# Side-chain replacements in a nanobody against a cupin type-2 domain-containing protein

The target is a cupin type-2 domain-containing protein from Actinomycetota.

Target sequence: MEPQFVLFDDIRAFDLAPGVSGRPLFGEGAMLNLIEFEPGATVPSHSHEHEQLGMVLRGMQALVVDGVAHELEPFEGYVLPGGVEHSAYCGPEGALVLDVFRPVREDYRERWQVLASA

Starting nanobody, numbered sequentially along the chain: QVQLQESGGGLVQAGGSLRLSCAASGFTGIILIRGWYRQAPGKEREFVAAIYASGRTAYADSVKGRFTISRDNAKNTVYLQMNSLKPEDTAVYYCAALILQNRRIDNYWGQGTQVTVSS

Backbone model:
């Protein structure tokens, strides 16, 4: 894989959930996903094998783990080990969040590529 | 069933004050966010104020310094103290709650209460 240098605004977004979109950057061993929450949007409870790390860049995102909400302000971060069930919501003005997945979410690559038939 | 009951709306002169209340009932889980939104005739519904589970608050720029959101957890009630009211604040005010129950996060809305600010 050659080095890549990108402006995330140039990466096409894809839908993760109603009102939640992501702009992915795929590495070999890990990926970034720049996530935007529209006001009032949520992500349903789910789990995945991938380790998920992240940081809030704008607004407020909360993660719900074991029925407990963890509200995160800009530049606050988190680590979700693989297999941990979680859901998410945002504050009334939405959120911008950077997620990291290890290994790469190949399900996200497939969904993103299907929409990019250009 | 989750119910949100607003009260405290009415007619007030510019510069006056009103206090809105919203009581929540019929839920088994945790209220994650409680907030107020408003909709003036011919306009989209807009955010006014919110209080998070932590007790932290957020306000729309148009109301900062004039409106205060607060809560009484013993009564499952949220309040909006509206001071220095302007004719531009005239709208139907809606209470909203984001609630975690049954492993789901859903939004719930009240019926709305009219606030009219006369010049």
């Amino acid at each position: 894989m050659e080095p890549q240098f990108v402006l995330f605004d140039d990466i096409r977004a894809f839908d993760l959930a109603p009102g939640v979109s992501g702009r992915p950057l795929f590495g070999e061993g890990a990926m970034l996903n720049l996530i935007e929450f529209e006001p009032g949007a949520t992500v349903p409870s789910h789990s995945h094998e991938h380790e998920q790390l992240g940081m809030v860049l704008r607004g407020m995102q909360a993660l719900v783990v074991d029925g407990v909400a963890h509200e995160l302000e800009p530049f606050e971060g988190y680590v979700l080990p693989g297999g941990v069930e979680h859901s998410a919501y945002c504050g009334p003005e939405g959120a911008l969040v950077l997620d990291v997945f290890r290994p790469v979410r190949e399900d996200y690559r497939e969904r993103w590529q299907v929409l990019a038939s250009a | 069933q989750v119910q949100l009951q607003e009260s405290g709306g009415g007619l007030v002169q510019a510069g006056g004050s009103l206090r809105l209340s919203c009581a929540a009932s019929g839920f088994t889980g945790i209220i994650l966010i409680r907030g107020w939104y408003r909709q003036a005739p011919g306009k989209e519904r807009e955010f006014v104020a919110a209080i998070y589970a932590s007790g932290r608050t957020a306000y729309a720029d148009s109301v900062k310094g004039r409106f205060t959101i607060s809560r009484d957890n013993a009564k499952n009630t949220v309040y909006l103290q509206m001071n220095s009211l302007k004719p531009e604040d005239t709208a139907v005010y809606y209470c909203a709650a984001l609630i975690l129950q049954n492993r789901r996060i859903d939004n719930y809305w009240g019926q709305g209460t009219q606030v009219t600010v006369s010049s």

All structures, and every gain or loss in binding, are computed predictions that no measurement has confirmed.

## A53R and R56K

Both replacements are in the nanobody's CDR2, where A53 makes a backbone hydrogen bond to target E71 and R56 forms salt bridges with target E71 and E73. The variant ranks worse than the starting design.

R53 preserves the backbone bond, but K56 pairs only with E73. Lysine's single amino group probably cannot span two carboxylates as arginine's broad guanidinium does, although R53 may share the blame.

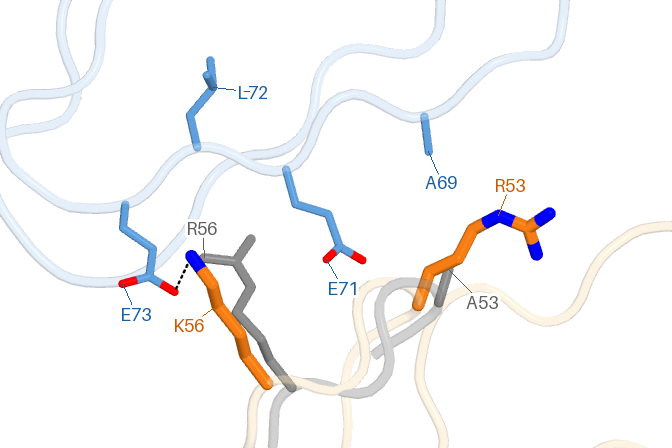
R56K and A53R, with old side chains in gray, new ones in orange, and target A69, E71, L72 and E73 in blue. Here and below, any dashes link polar atoms that lie close in one sampled model; the text goes by what most predictions agree on, which may be fewer bonds.

## L32I and S54D

L32 in CDR1 rests against target Y89, while S54 in CDR2 hydrogen-bonds to target E71 through both backbone and hydroxyl. Predicted affinity is far lower than for the starting design.

The nanobody can no longer be placed reliably, so there are no new contacts to read. Aspartate would bring a negative charge up against E71, a likely penalty that cannot be separated from the effect of I32.

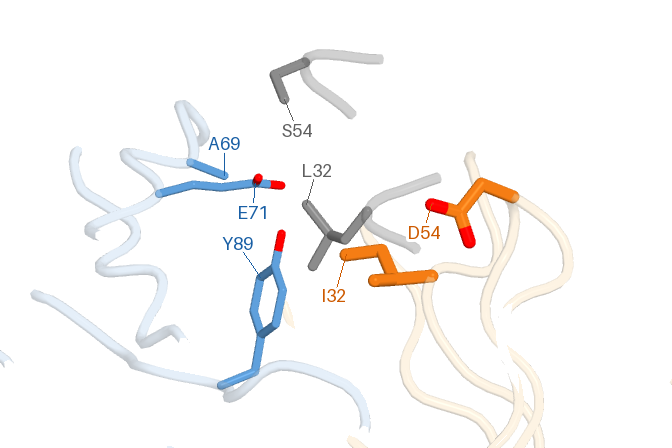
L32I and S54D beside target A69, E71 and Y89.

## S54T and I105T

Threonine replaces both S54, a hydrogen-bond partner of target E71, and I105 in CDR3, which packs against target T42. This variant ranks far worse, and its position on the target is uncertain.

The hydroxyl survives at 54, but the added methyl group may crowd it. At 105, threonine offers less nonpolar surface than isoleucine.

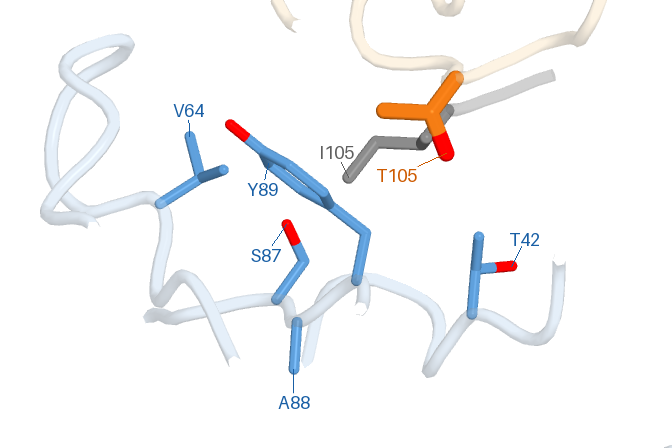
I105T with target T42, V64, S87, A88 and Y89.

## R56K and I105A

Lysine again replaces R56, which bridges target E71 and E73, while alanine replaces I105 over target T42. The pair ranks worse than the starting design.

K56 now only grazes the two glutamates, and A105 hardly reaches T42. Weaker charge pairing and lost packing could each contribute.

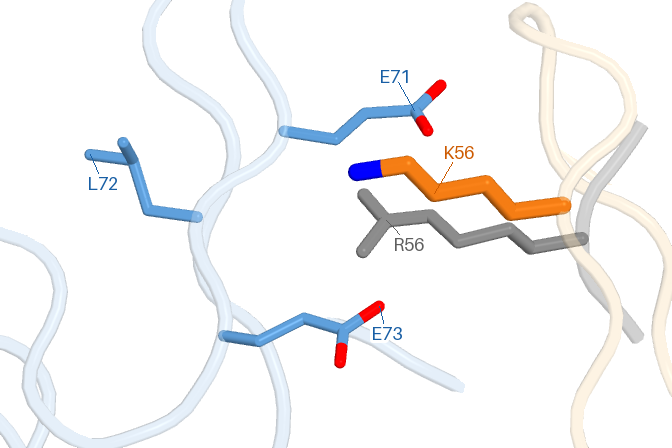
R56K next to target E71, L72 and E73.

## L32Y and Y52D

Nanobody L32 contacts target Y89, and the ring of Y52 in CDR2 lies across target M60, E71, G91 and P92. With both replaced, predicted affinity falls steeply.

No dependable binding mode emerges. Aspartate at 52 would remove a broad packing surface and put an acid near E71, while tyrosine may be too large at 32.

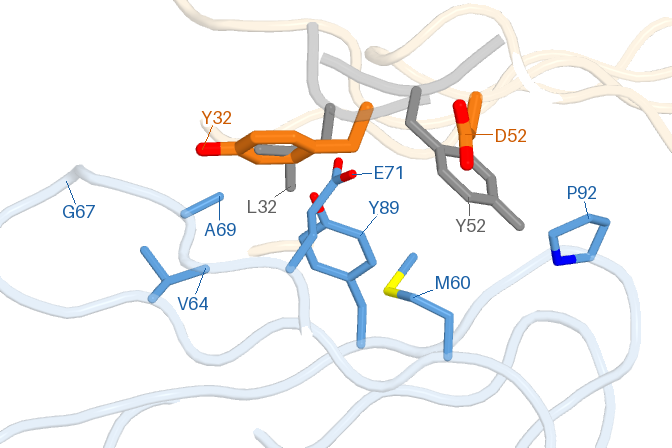
Y52D and L32Y among target M60, V64, G67, A69, E71, Y89 and P92.

## Y52N and N107S

Here asparagine replaces Y52 on the patch around target M60 and P92, and serine replaces N107, a CDR3 residue that just brushes target G40. The result ranks far worse, with no trustworthy placement.

Asparagine is neutral, so charge repulsion cannot be the explanation this time. Loss of the ring seems a likelier cause than the peripheral change at 107.

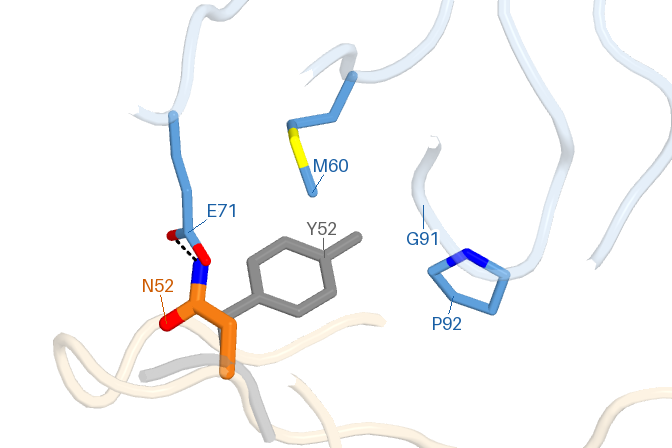
Y52N facing target M60, E71, G91 and P92.

## L32F and A53Y

Aromatic rings go in at L32, which touches target Y89, and at A53, whose backbone bonds to target E71. Predicted affinity is much lower than for the starting design.

The geometry of the complex is unresolved. Either ring might take up room that CDR2 needs to bring its backbone close to E71.

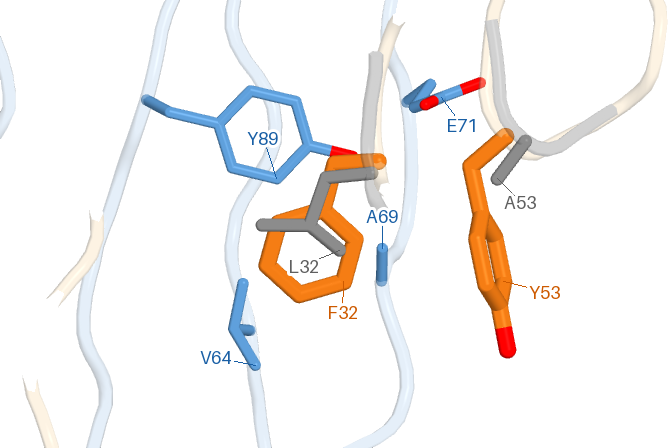
L32F and A53Y near target V64, A69, E71 and Y89.

## A53S and R56S

Serine takes the place of A53, the backbone partner of target E71, and of R56, which pairs with target E71 and E73. The variant ranks far worse and does not settle into a credible complex.

Serine could still make the backbone bond at 53. At 56 it has neither the charge nor the reach of arginine, which makes that the more plausible loss.

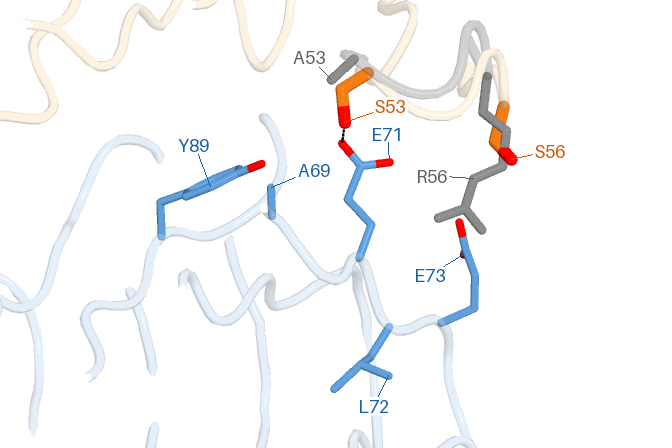
A53S and R56S with target A69, E71, L72, E73 and Y89.

## A50G and Y52F

A50 in CDR2 touches target P92, as does Y52, which also covers target M60, E71 and G91. The replacements remove a methyl group and a hydroxyl, and predicted affinity drops sharply.

There is no reliable structure to explain so large an effect. Glycine may loosen the strand and leave a gap by P92, or the tyrosine hydroxyl may matter in its own right.

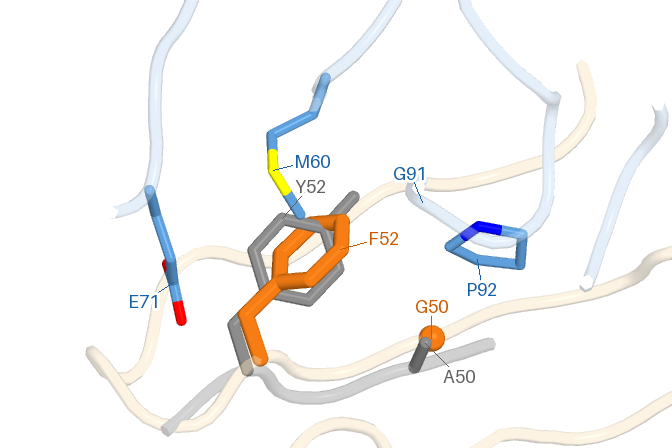
Y52F and A50G against target M60, E71, G91 and P92.

## A58L and I105L

A58 in CDR2 scarcely reaches target P92, and I105 sits on target T42. With leucine at both positions, the variant ranks better and becomes the best design so far, so both replacements carry forward.

L58 packs against target P92 and E93, while framework residue F47 gives up its contact with E93. L105 keeps T42 and adds target Y89. Fuller packing at these two sites probably accounts for the gain, though neither leucine is tested alone.

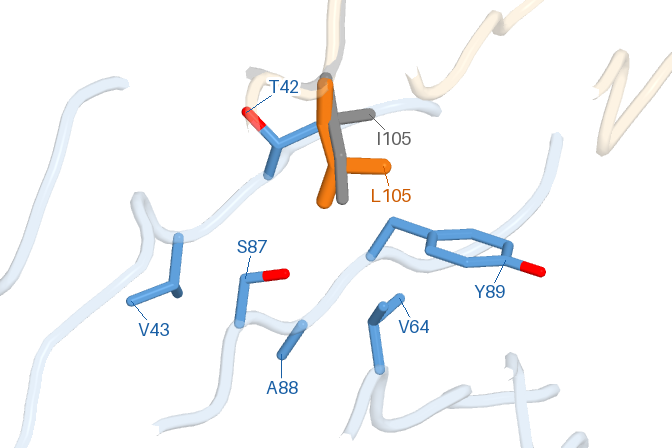
I105L alongside target T42, V43, V64, S87, A88 and Y89.

## L32P and L58N

Proline replaces L32 at target Y89, and asparagine replaces the new L58 at target P92 and E93. This ranks far worse than the best design so far, and its binding mode is undetermined.

Proline could distort the CDR1 backbone, and a polar amide is probably a poorer partner than leucine for the ring of P92.

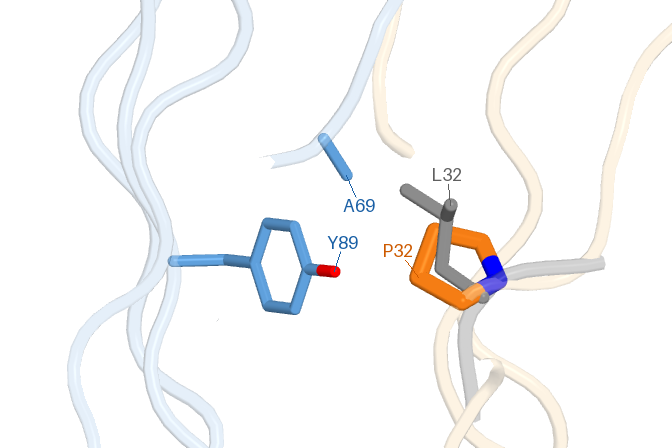
L32P near target A69 and Y89, with the variant laid onto the earlier design's pose.

## R56K and L105A

In the best design so far, R56 bridges target E71 and E73, and L105 covers target T42 and Y89. Changing them to lysine and alanine lowers predicted affinity.

K56 retains only the salt bridge to E73, A105 makes just glancing contact with T42, and nanobody L100 comes away from target G67. As when these residues went into the starting design, the shorter side chains seem unable to span their sites.

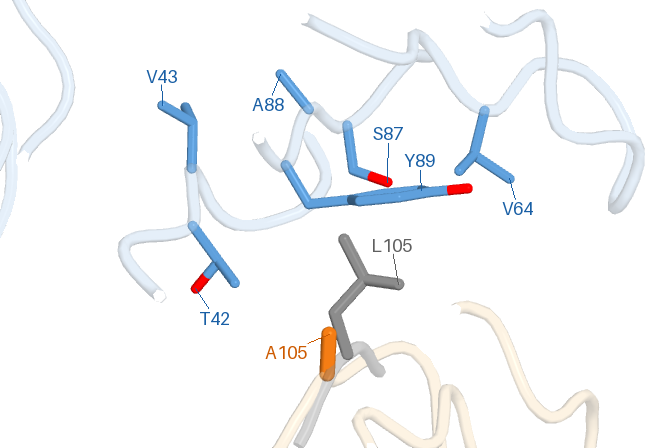
L105A with target T42, V43, V64, S87, A88 and Y89.

## L32K and R56Y

This variant puts a charge at L32, next to target Y89, and removes one at R56, next to target E71 and E73. It ranks far worse, with no convincing fit to the target.

Tyrosine cannot form arginine's salt bridges, and lysine at 32 may pay a price for shedding water at a packing site.

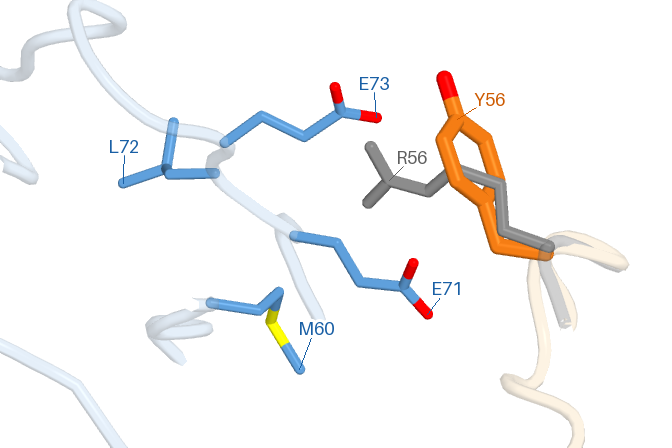
R56Y by target M60, E71, L72 and E73, with the variant superimposed on the earlier design's pose.

## Y52F and S54A

Each replacement deletes a hydroxyl. In the best design so far, Y52 hydrogen-bonds to target E93 as well as packing around target P92, and S54 bonds to target E71. Predicted affinity is far lower.

The modelled complex is too uncertain to inspect. Since the ring remains and no bulk is added, at least one of these hydroxyls is probably important for anchoring CDR2.

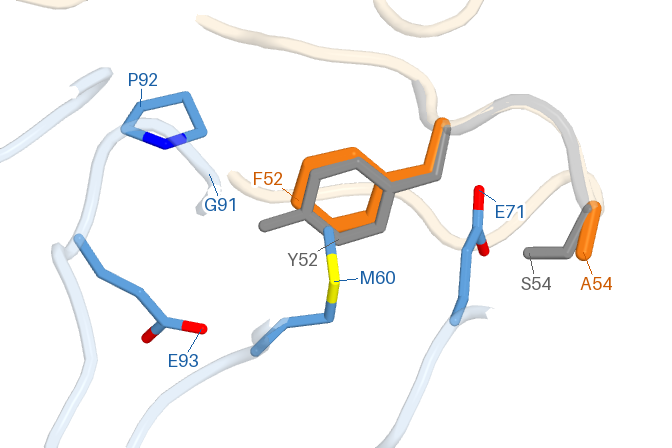
Y52F and S54A amid target M60, E71, G91, P92 and E93.

## R34M and N107Y

R34 in CDR1 has no persistent contact with the target, while N107 now hydrogen-bonds to the backbone of target G40. Predicted affinity is higher, and both replacements join A58L and I105L in the best design so far.

Y107 keeps the hydrogen bond and also packs against G40, where the lack of a side chain plausibly lets a ring lie close. M34 makes no lasting target contact either, but it could help indirectly, so the credit belongs to the pair.

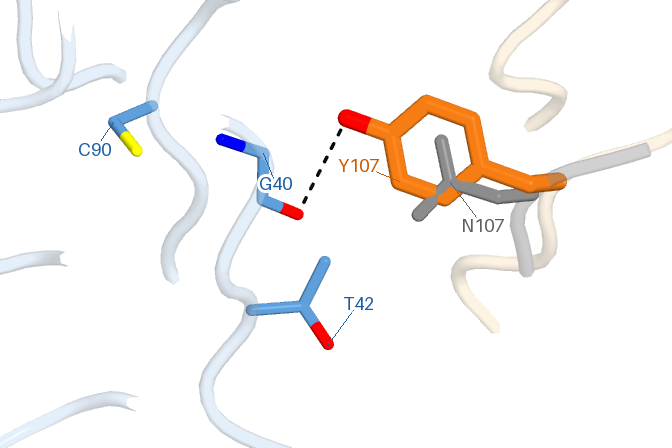
N107Y beside target G40, T42 and C90.

## S54N and R56W

S54 bonds to target E71, and R56, in the updated design, packs and pairs with target E73 alone. Asparagine and tryptophan at these positions rank far worse, leaving the nanobody's orientation in doubt.

Asparagine may be too long to reproduce serine's hydrogen bond, and tryptophan brings bulk without positive charge to an acidic patch.

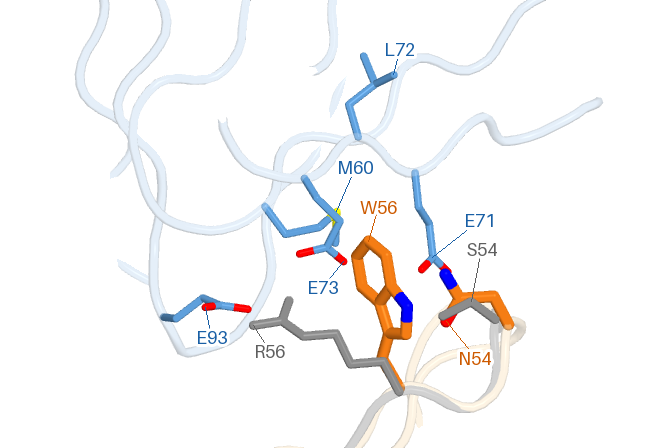
R56W and S54N with target M60, E71, L72, E73 and E93, the variant overlaid on the earlier design's pose.

## L32V and L58H

Two nanobody leucines change, L32 against target Y89 and L58 against target P92 and E93. The variant ranks far below the best design so far and yields no reliable arrangement.

Valine may fall short of Y89, and the flat, polar histidine may fit P92 less well than leucine.

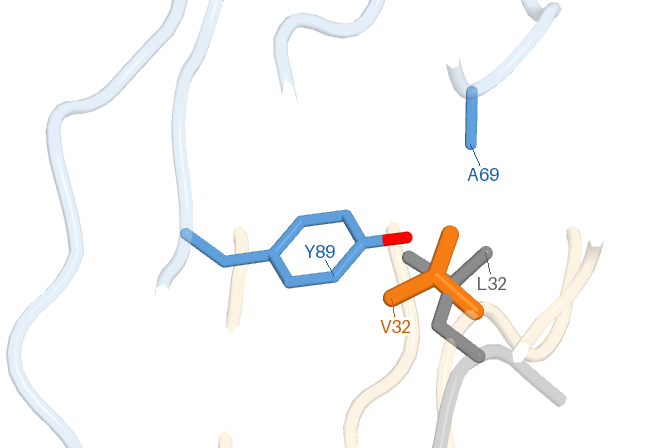
L32V next to target A69 and Y89.

## R103N and L105G

Within CDR3, R103 forms a salt bridge with target E85, and L105 lies on target T42 and Y89. Replacing them gives lower predicted affinity.

N103 only skims target S45, V64, G67 and E85. G105 makes a backbone hydrogen bond to Y89, and nanobody Y107 gains one to the backbone of target C90. However, nanobody I33 loses its packing on Y89, as does Y52 on target G91. The interface appears to shift, and the new bonds apparently do not repay the losses.

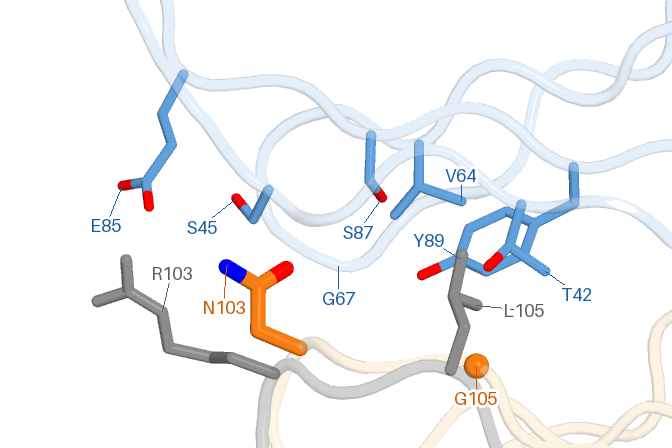
L105G and R103N among target T42, S45, V64, G67, E85, S87 and Y89.

## R103G and Y107N

Glycine replaces R103, the partner of target E85, and Y107, which bonds to and packs against target G40, reverts to asparagine. The ranking is essentially unchanged, and neither replacement is kept.

G103 has only a marginal contact with target S45, as does N107 with G40, and nanobody R56 loses its packing and salt bridge with target E73. The contacts do not explain why these losses cost so little, which cautions against treating any of them as indispensable.

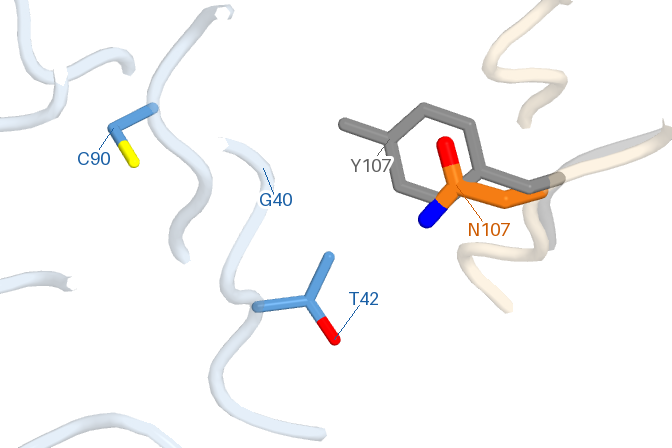
Y107N with target G40, T42 and C90.

## The design with R34M, A58L, I105L and N107Y

The overall best design carries these four replacements. It ranks far better than the starting nanobody, and its interface is predicted with confidence.

Final sequence: QVQLQESGGGLVQAGGSLRLSCAASGFTGIILIMGWYRQAPGKEREFVAAIYASGRTLYADSVKGRFTISRDNAKNTVYLQMNSLKPEDTAVYYCAALILQNRRLDYYWGQGTQVTVSS

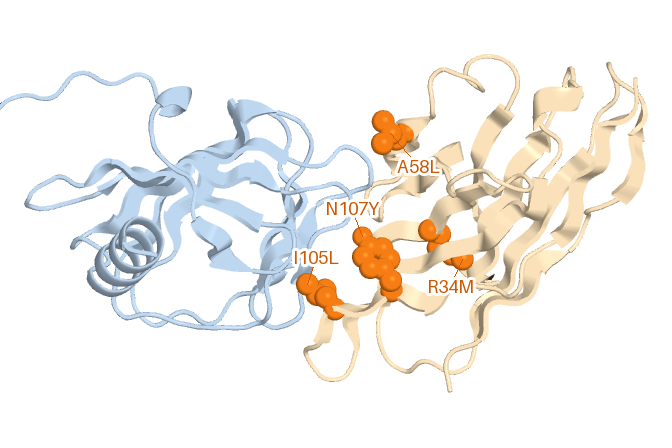
The whole final complex, with the target in pale blue, the nanobody in pale orange and the side chains that differ from the start as orange spheres.

## What this target wants from a binder

The predictions favor a CDR2 that meets the target's glutamates with hydrogen bonds and positive charge. That means tyrosine at 52 to cover target M60 and P92 and bond to E93, alanine at 53 and serine at 54 against target E71, and arginine at 56 by target E73. Every variant that alters one of these positions ranks worse, though replacements always come in pairs, so individual roles remain inferences.

Around that core, they favor nonpolar packing: nanobody F47, A50 and L58 on target P92, and nanobody L32, I33, L98 and L105 on target Y89, with L105 also covering T42. Tyrosine at 107, over target G40, is favored together with methionine at 34. The case for the salt bridge from nanobody R103 to target E85 is weaker.

The predictions argue against acids at binder positions 52 and 54, stripping both hydroxyls there, bulky residues at 53, uncharged residues at 56, small ones at 105, and departures from leucine at 32 or 58.